The target is the bacterial 30S ribosomal protein S5 alanine N-acetyltransferase.

Target sequence: MDRVLLAPPQPEDYRQWADLRRESRAFLEPWEPVWPNDALSRAGFVRRISYQCQEWNADRSYHLMIWRTEDAALLGGIAMTNIRRGVAQAGMVGYWLGQQFTGQGYMAEALAAAIDFGFTDLGLNRIEAATMPHNEASRRLLMRAGFAEEGVASDYLKIAGEWQDHVLYGLPRRRWAPGGNTASIHTGDPDFI

Starting binder sequence: MFVYKKNGELERLFTEKEIKKLIKFVKEDLGKEPKVKKFGNNYKLYADLTKKDAFEIIKFINQ

In silico complex, binder last:
């Protein structure tokens, strides 16, 4: 049973988005860049999703809201960013979940859907992720989704006001098993034989 | 698992049995004109869907 729907943000999403962000602020802040003073403004939200629409159309990034199908509750966000074509054919996944929706498997389902989107619709060869070493929940999520740890990037991002090391993860298409959230083994032939 | 794209696509592969039911549902219950493309033994659905329509499709399939 599919419990989540990923969809691009729309202007009418603002109220649910702002409320969820506000309610989850203390939970999210240790893992995010410092929030600007106008982080939750409607004008800022509208400008951001307009920019994200431009990025989508230019094949540079793909931002999605995570919705619960049962009651249309907004759960969080997931994005495929840093799209690189040519010999790379890669993108980076990032995500957040509202505090009250953690521990229920929603992000695993959303991540599986985003991976499918990245490999099938976007035609990527690999998907990457980065998370701070002590973010045990995110590391466990990535490993269960089939990512492998590939290294450490020193002072990779400025999170909560400080430059932080991140553990780097990768998932090449050949290790992806469609419809599963645990497979790391290539199991089939390409359709183009 | 579903990705709704703003161009009205759902990014899930459906079986032949599922897509036959979906074509009827989308046409008759949602009043939209569905298009399908085959990918191997499965199908993708294309229609002029709103986000509300996508939620209705998910409910229908999950029955």
């Amino acid at each position: 049973m599919d419990r989540v729907l990923l969809a691009p943000p729309q202007p009418e999403d603002y109220r649910q988005w702002a409320d969820l962000r506000r309610e989850s602020r203390a939970f999210l802040e240790p893992w995010e860049p410092v929030w600007p003073n106008d982080a939750l403004s409607r004008a800022g939200f509208v400008r951001r999703i307009s920019y994200q629409c431009q990025e989508w159309n230019a094949d540079r990034s793909y931002h999605l809201m995570i919705w619960r199908t049962e009651d249309a509750a907004l759960l969080g966000g997931i994005a495929m960013t840093n799209i690189r074509r040519g010999v790379a054919q890669a993108g980076m996944v990032g995500y957040w979940l509202g505090q009250q929706f953690t521990g229920q498997g929603y992000m695993a389902e959303a991540l599986a859907a985003a991976i499918d989107f990245g490999f099938t619709d976007l035609g990527l060869n690999r998907i990457e992720a980065a998370t701070m070493p002590h973010n045990e929940a995110s590391r466990r999520l990535l490993m269960r989704a089939g990512f492998a740890e590939e290294g450490v990037a020193s002072d990779y991002l400025k999170i909560a006001g400080e430059w932080q090391d991140h553990v780097l993860y990768g998932l090449p298409r050949r290790r992806w098993a469609p419809g599963g959230n645990t497979a790391s083994i290539h199991t089939g032939d390409p359709d183009f034989i | 698992m579903f990705v709704y794209k703003k161009n009205g696509e759902l990014e899930r592969l459906f079986t032949e049995k599922e897509i036959k039911k979906l074509i009827k549902f989308v046409k008759e219950d949602l009043g939209k004109e569905p298009k399908v493309k085959k990918f191997g033994n499965n199908y993708k659905l294309y229609a002029d869907l709103t986000k509300k329509d996508a939620f209705e499709i998910i409910k229908f399939i999950n029955q």

All structures here are computed, so every effect on binding is a prediction rather than a measurement.

Trial 1 makes K5I and L10V in the starting binder, the initial working design. Binder loop residue K5 lies against target F117 and forms a salt bridge with target D121, while binder L10 grazes target L5. Against the working design, the predicted outcome is a wash, and neither edit is kept. The variant has no reliably modelled position on the target, so its contacts offer no explanation.

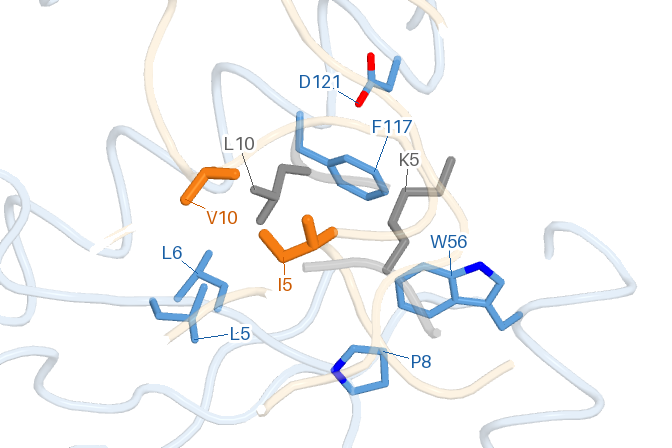
K5I and L10V near target L5, F117 and D121, with old side chains gray, new ones orange and target residues blue. Here and below, any dashes link polar atoms that lie close in one sampled model; the text follows the consensus of the predictions, so the two can differ.

Trial 2 pairs E11P with I58V. Binder loop residue E11 sits near the like charge of target D121, and I58, in the binder's second helix, touches target L5 and T69. In summary, predicted binding moves neither up nor down, and the working design stays. Proline removes a negative charge, but the placement is too uncertain to interpret.

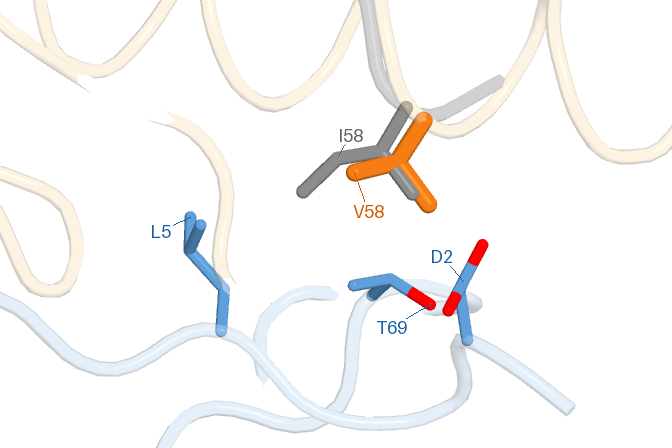
I58V with target D2, L5 and T69.

Trial 3 tries M1E and E11S. Binder M1 touches target A112 and A113 and makes a backbone hydrogen bond to target D2; binder E11 neighbours target D121. This variant is expected to bind about the same and is set aside. Binder S11 hydrogen-bonds to target D121, but binder E1 approaches acidic target D116, perhaps trading one repulsion for another.

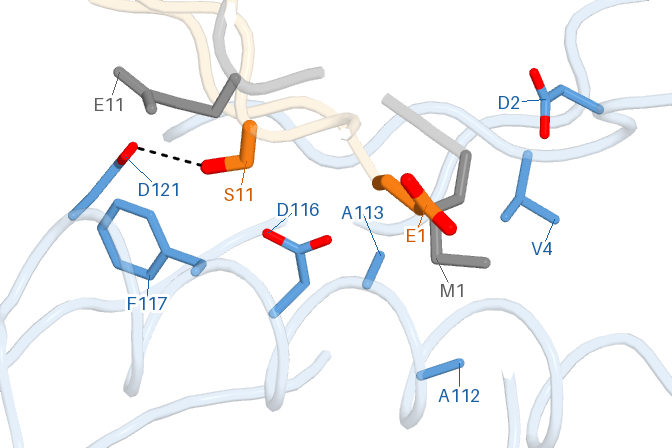
M1E and E11S with target A113, D116 and D121.

Trial 4 combines K5L and F55Q. Binder K5 meets target F117 and D121, while F55, in the binder's second helix, nestles among target L5, W67, T69 and A72. The pair hurts predicted binding and is dropped. No dependable arrangement emerges. Losing the salt bridge, replacing an aromatic ring with a polar amide, or both could be responsible.

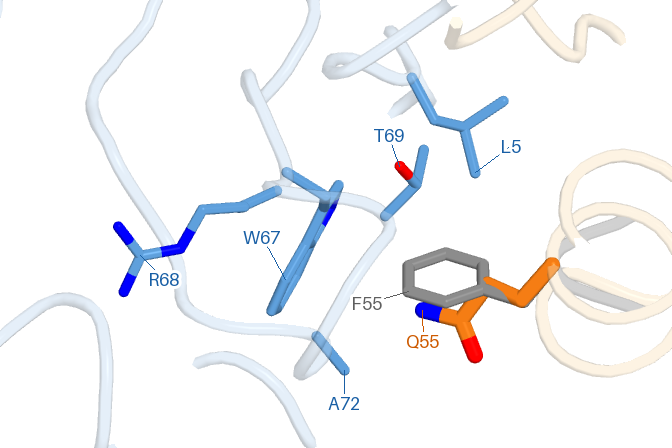
F55Q, overlaid on the working design's pose, with target L5, W67, T69 and A72.

Trial 5 makes Y4R and E11A. Y4, in the binder's first strand, pairs its backbone with target L6 and touches target A7; binder E11 lies near target D121. Compared with the working design, the computed outcome is a draw, so nothing carries forward. Binder R4 keeps both contacts, suggesting that the backbone matters more here than the side chain. Binder A11 reaches target F117, but binder K5 loses its close packing with target D121.

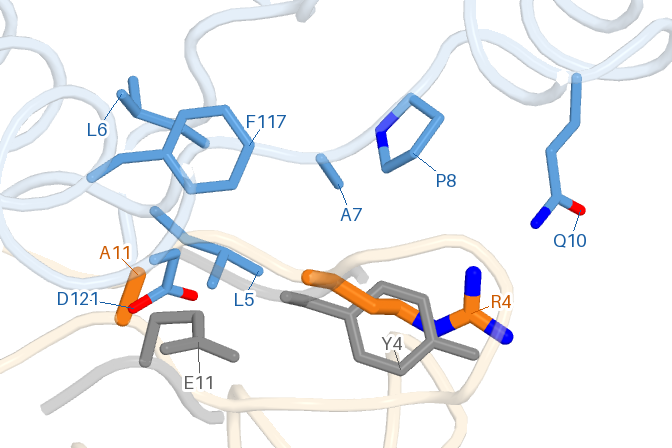
Y4R and E11A with target L6, A7, F117 and D121.

Trial 6 pairs V3I with I58V. Binder strand residue V3 fits among target L6, L64, A113 and F117, and binder I58 touches target L5 and T69. The predicted direction for binding is flat, and neither edit is kept. Binder I3 retains all but target A113, while binder V58 holds only target T69. Both sites seem to tolerate these similar branched side chains.

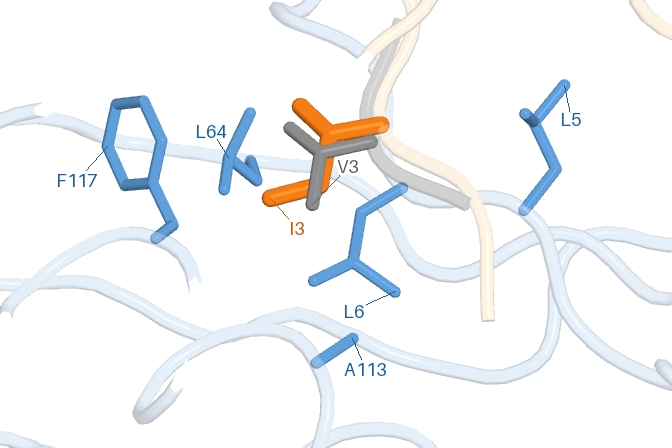
V3I with target L6, L64, A113 and F117.

Trial 7 tries F2Y and F55S. Binder F2 touches target D2 and L5 and pairs its backbone with target L6; binder F55 covers the patch around target W67. The upshot is a variant expected to bind worse, and it is discarded. Its position is unresolved. Serine is probably too small and polar to replace the ring, though F2Y may contribute.

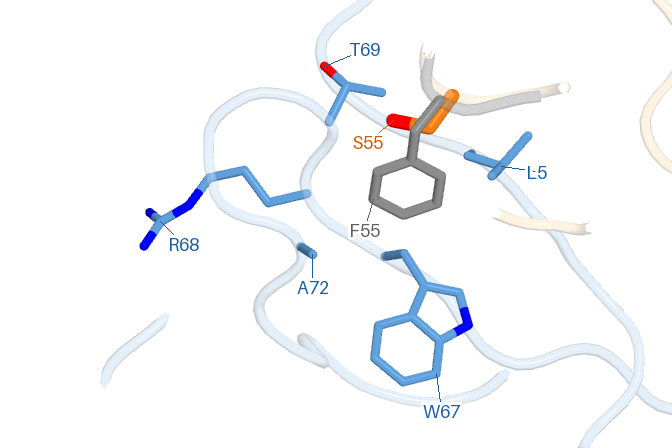
F55S, overlaid on the working design's pose, with target L5, W67, T69 and A72.

Trial 8 combines V3P and N62H. Binder V3 occupies the hydrophobic site by target L64 and F117, and N62, in the binder's second helix, hydrogen-bonds to the backbone of target D2. These edits hurt modelled binding and are left behind. New contacts cannot be assigned. Proline lacks a backbone NH and may distort the pairing strand, while histidine may not preserve asparagine's hydrogen bond.

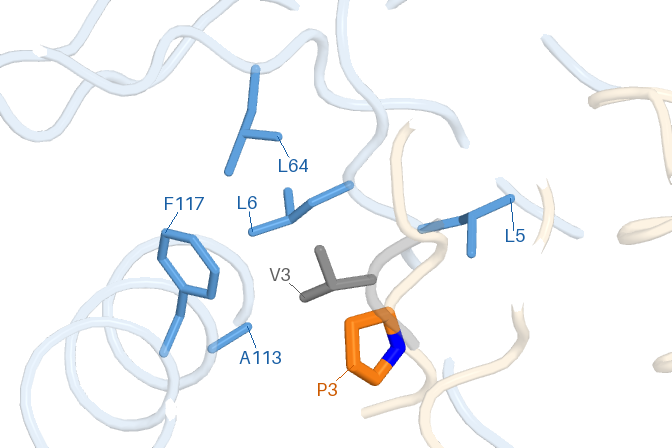
V3P with target L6, L64, A113 and F117.

Trial 9 makes A54V and F55V. Both binder helix residues touch target L5, and binder F55 also reaches target W67, T69 and A72. Relative to the working design, the predicted outcome is a loss, and the pair is dropped. The variant cannot be placed reliably. Valine may be too short at position 55 despite being hydrophobic, or too bulky at 54.

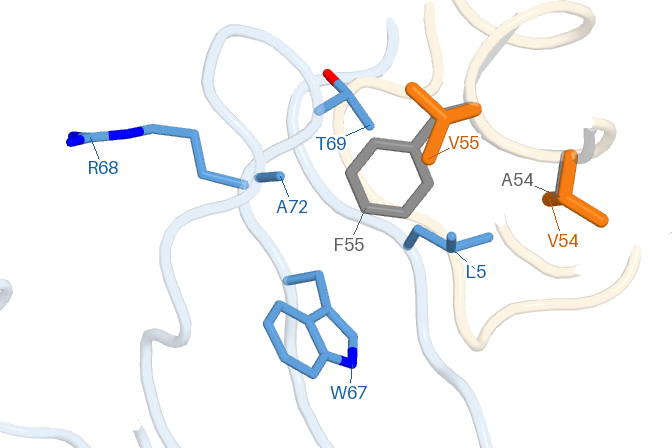
A54V and F55V, overlaid on the working design's pose, with target L5, W67, T69 and A72.

Trial 10 pairs K5E with N62G. Binder K5 forms the salt bridge to target D121, and binder N62 bonds to the backbone of target D2. In short, computed binding heads downward, and the working design stays. With no trustworthy geometry, the reasons are guesses: glutamate could repel target D121, and glycine removes a hydrogen-bonding side chain and may loosen the helix.

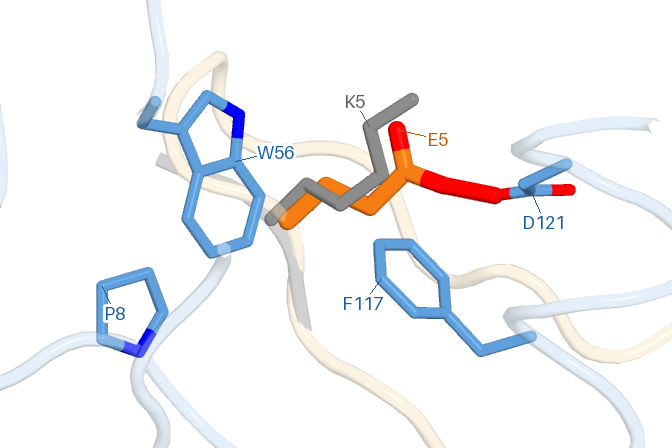
K5E with target W56, F117 and D121.

Trial 11 tries K6L and I58V. Binder loop residue K6 rests on target P8 and C53, and binder I58 on target L5 and T69. This variant is expected to bind better and becomes the working design. Binder L6 keeps the lysine's partners and adds target W56, binder V58 touches only target T69, and binder K51 picks up target A7 and Q10. Leucine plausibly suits this nonpolar patch better than charged lysine. I58V brings no gain in its earlier pairings, which points toward K6L without isolating it.

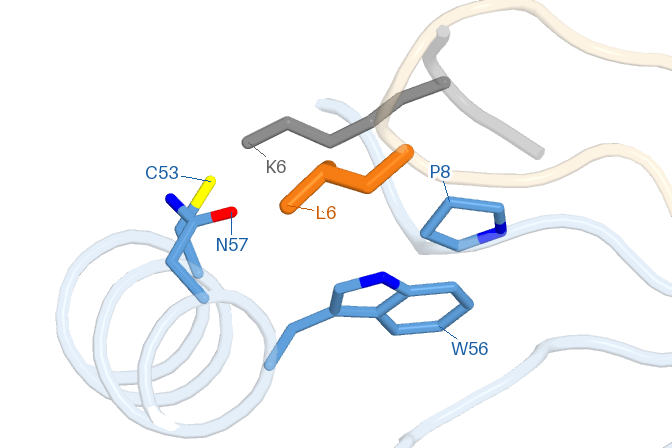
K6L with target P8, C53, W56 and N57.

Trial 12 combines L6M and E9D. Binder L6 touches target P8, C53 and W56, while binder loop residue E9 now has no lasting target contact. The pair does not appreciably change predicted binding and is not kept. Binder M6 reaches the same residues, suggesting that another sizeable hydrophobic side chain can serve. Binder V3 also regains target A113.

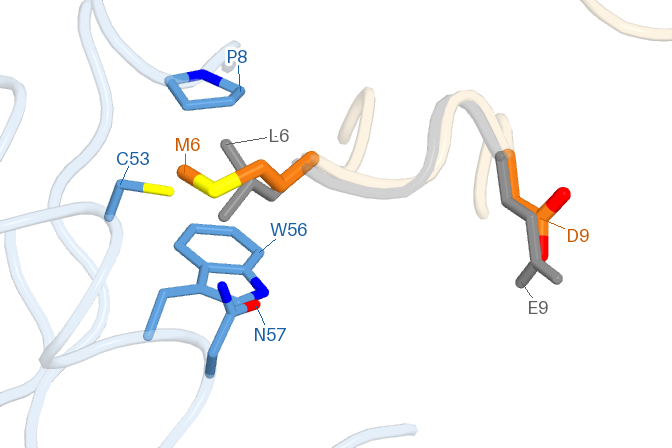
L6M and E9D with target P8, C53 and W56.

Trial 13 makes M1A and K5R. Binder M1 touches target A113 and D116 and bonds to target D2; binder K5 lies along target W56 and F117 and pairs with target D121. Set against the working design, the modelled outcome is a loss, and both edits are dropped. Binder A1 keeps the backbone bond but shifts its packing to target V4, and binder R5 only brushes the lysine's partners. Either the lost methionine packing or the lost salt bridge could explain this.

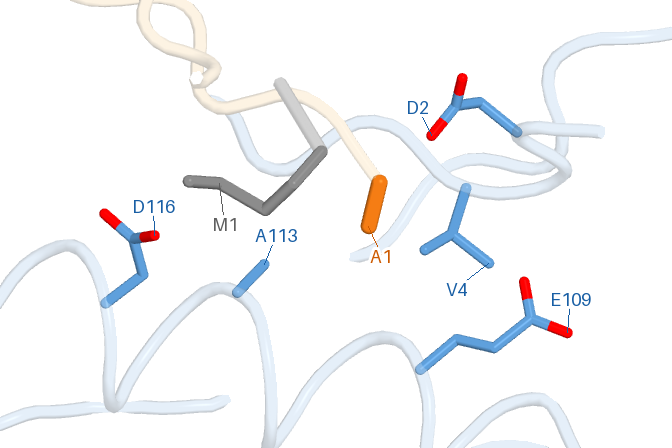
M1A with target D2, V4, A113 and D116.

Trial 14 pairs V3L with N62F. Binder V3 contacts target L6, L64 and F117, while binder N62 touches target M1 and bonds to the backbone of target D2. The predicted direction for binding is downward, so the working design stands. Binder L3 loses target L64, and binder F62 rests on target D2 without the hydrogen bond. That missing bond may matter, or leucine may fit less well than valine and isoleucine, which branch nearer the backbone.

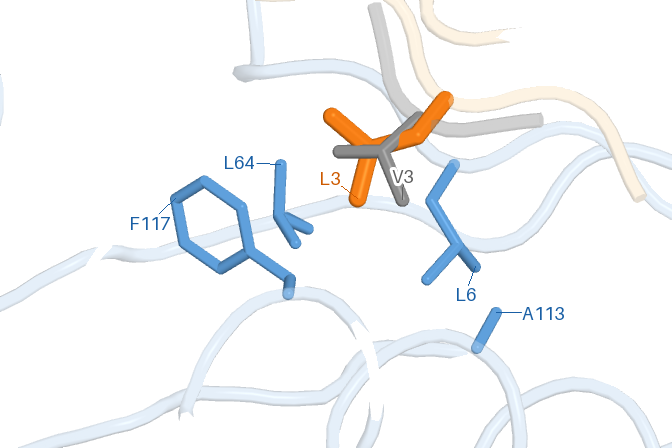
V3L with target L6, L64, A113 and F117.

Trial 15 tries E9D and E11D. Binder E9 has no persistent target partner, and binder E11 touches target D121 despite their like charges. Here the variant is expected to bind better, and both edits enter the working design. The shorter acids leave those relationships unchanged. Binder V3 regains target A113, but it also does so in trial 12, so the contacts do not explain the gain.

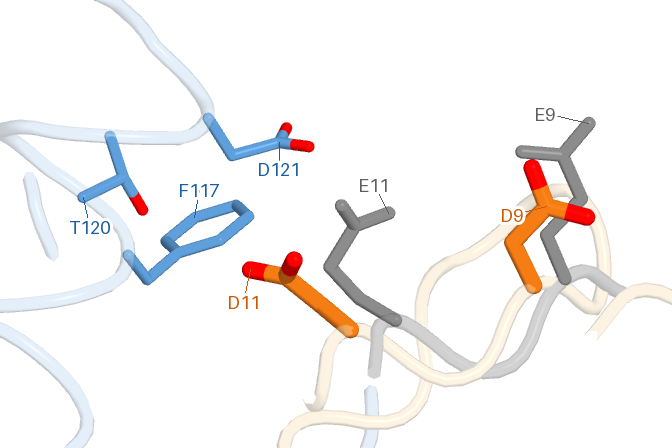
E9D and E11D with target F117, T120 and D121.

Trial 16 combines F39Y and K51L. F39, in the binder's second strand, makes no regular target contact; binder helix residue K51 touches target A7 and Q10 and forms a salt bridge with target D13. The edits leave computed binding about where it is and are not kept. Binder Y39 still lacks a steady partner and binder L51 retains only target A7, so this salt bridge appears dispensable.

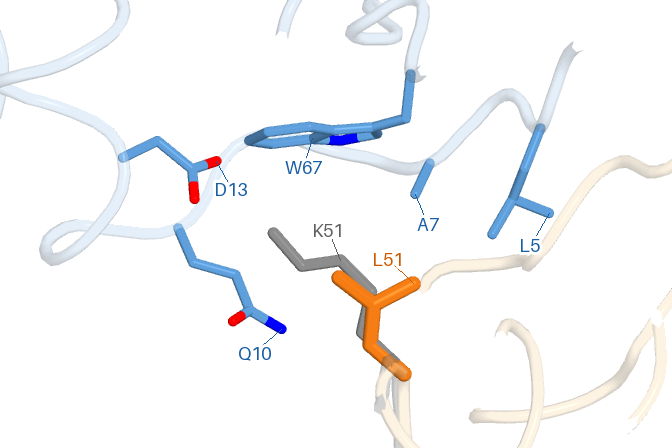
K51L with target A7, Q10 and D13.

Trial 17 makes D11A and F39I. Binder D11 lies against the like charge of target D121, while binder F39 has no settled target contact. Against the working design, the predicted outcome is a gain, and both edits are kept. Binder A11 touches target F117 and D121, and binder I39 gains no partner. Less repulsion and added packing may help, but removing this acid gives no net gain in trials 2, 3 and 5, so the surrounding sequence or F39I may matter too.

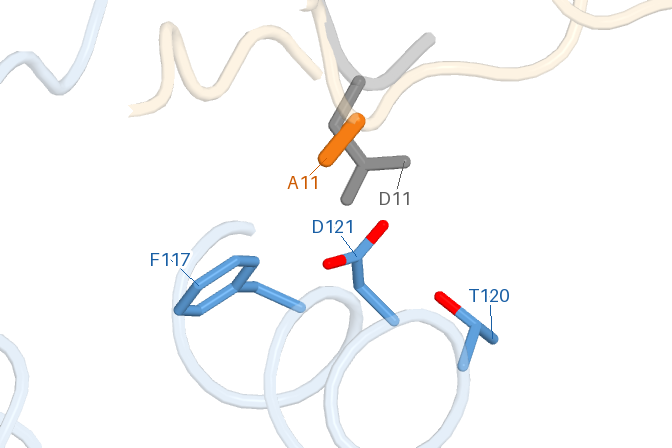
D11A with target F117, T120 and D121.

The best design overall carries K6L, E9D, E11A, F39I and I58V relative to the start, and is predicted to bind far better.

Final binder sequence: MFVYKLNGDLARLFTEKEIKKLIKFVKEDLGKEPKVKKIGNNYKLYADLTKKDAFEIVKFINQ

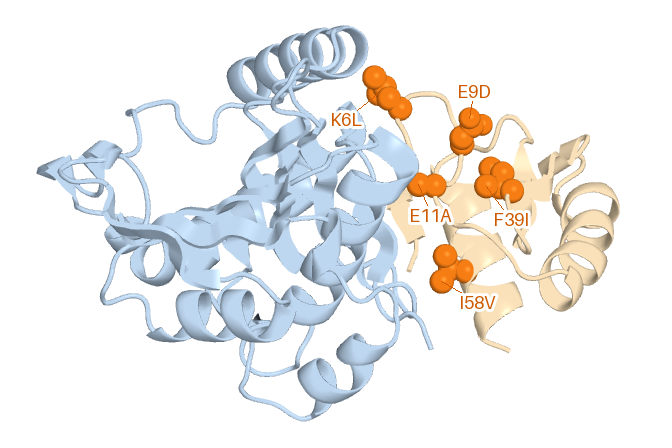
The whole final complex, with the target pale blue, the binder pale orange and side chains that differ from the start as orange spheres.

For this target, the predictions favor a binder strand whose positions 2 and 4 pair backbones with target L6, surrounded by well-fitted hydrophobic side chains. Binder position 3 suits valine or isoleucine against target L64 and F117, position 6 suits leucine or methionine against target P8, C53 and W56, and position 55 suits phenylalanine against target L5 and W67. They also favor keeping binder M1 by target A113, binder K5 paired with target D121, and binder N62 bonded to the backbone of target D2. Alanine fits at binder position 11, while positions 4, 51 and 58 appear more forgiving.

Because the edits come in pairs, these preferences remain inferences. The changes to avoid in the binder are those that accompany predicted losses: a smaller or polar residue at 55, proline or leucine at 3, glutamate or arginine at 5, alanine at 1, and replacement of the asparagine at 62.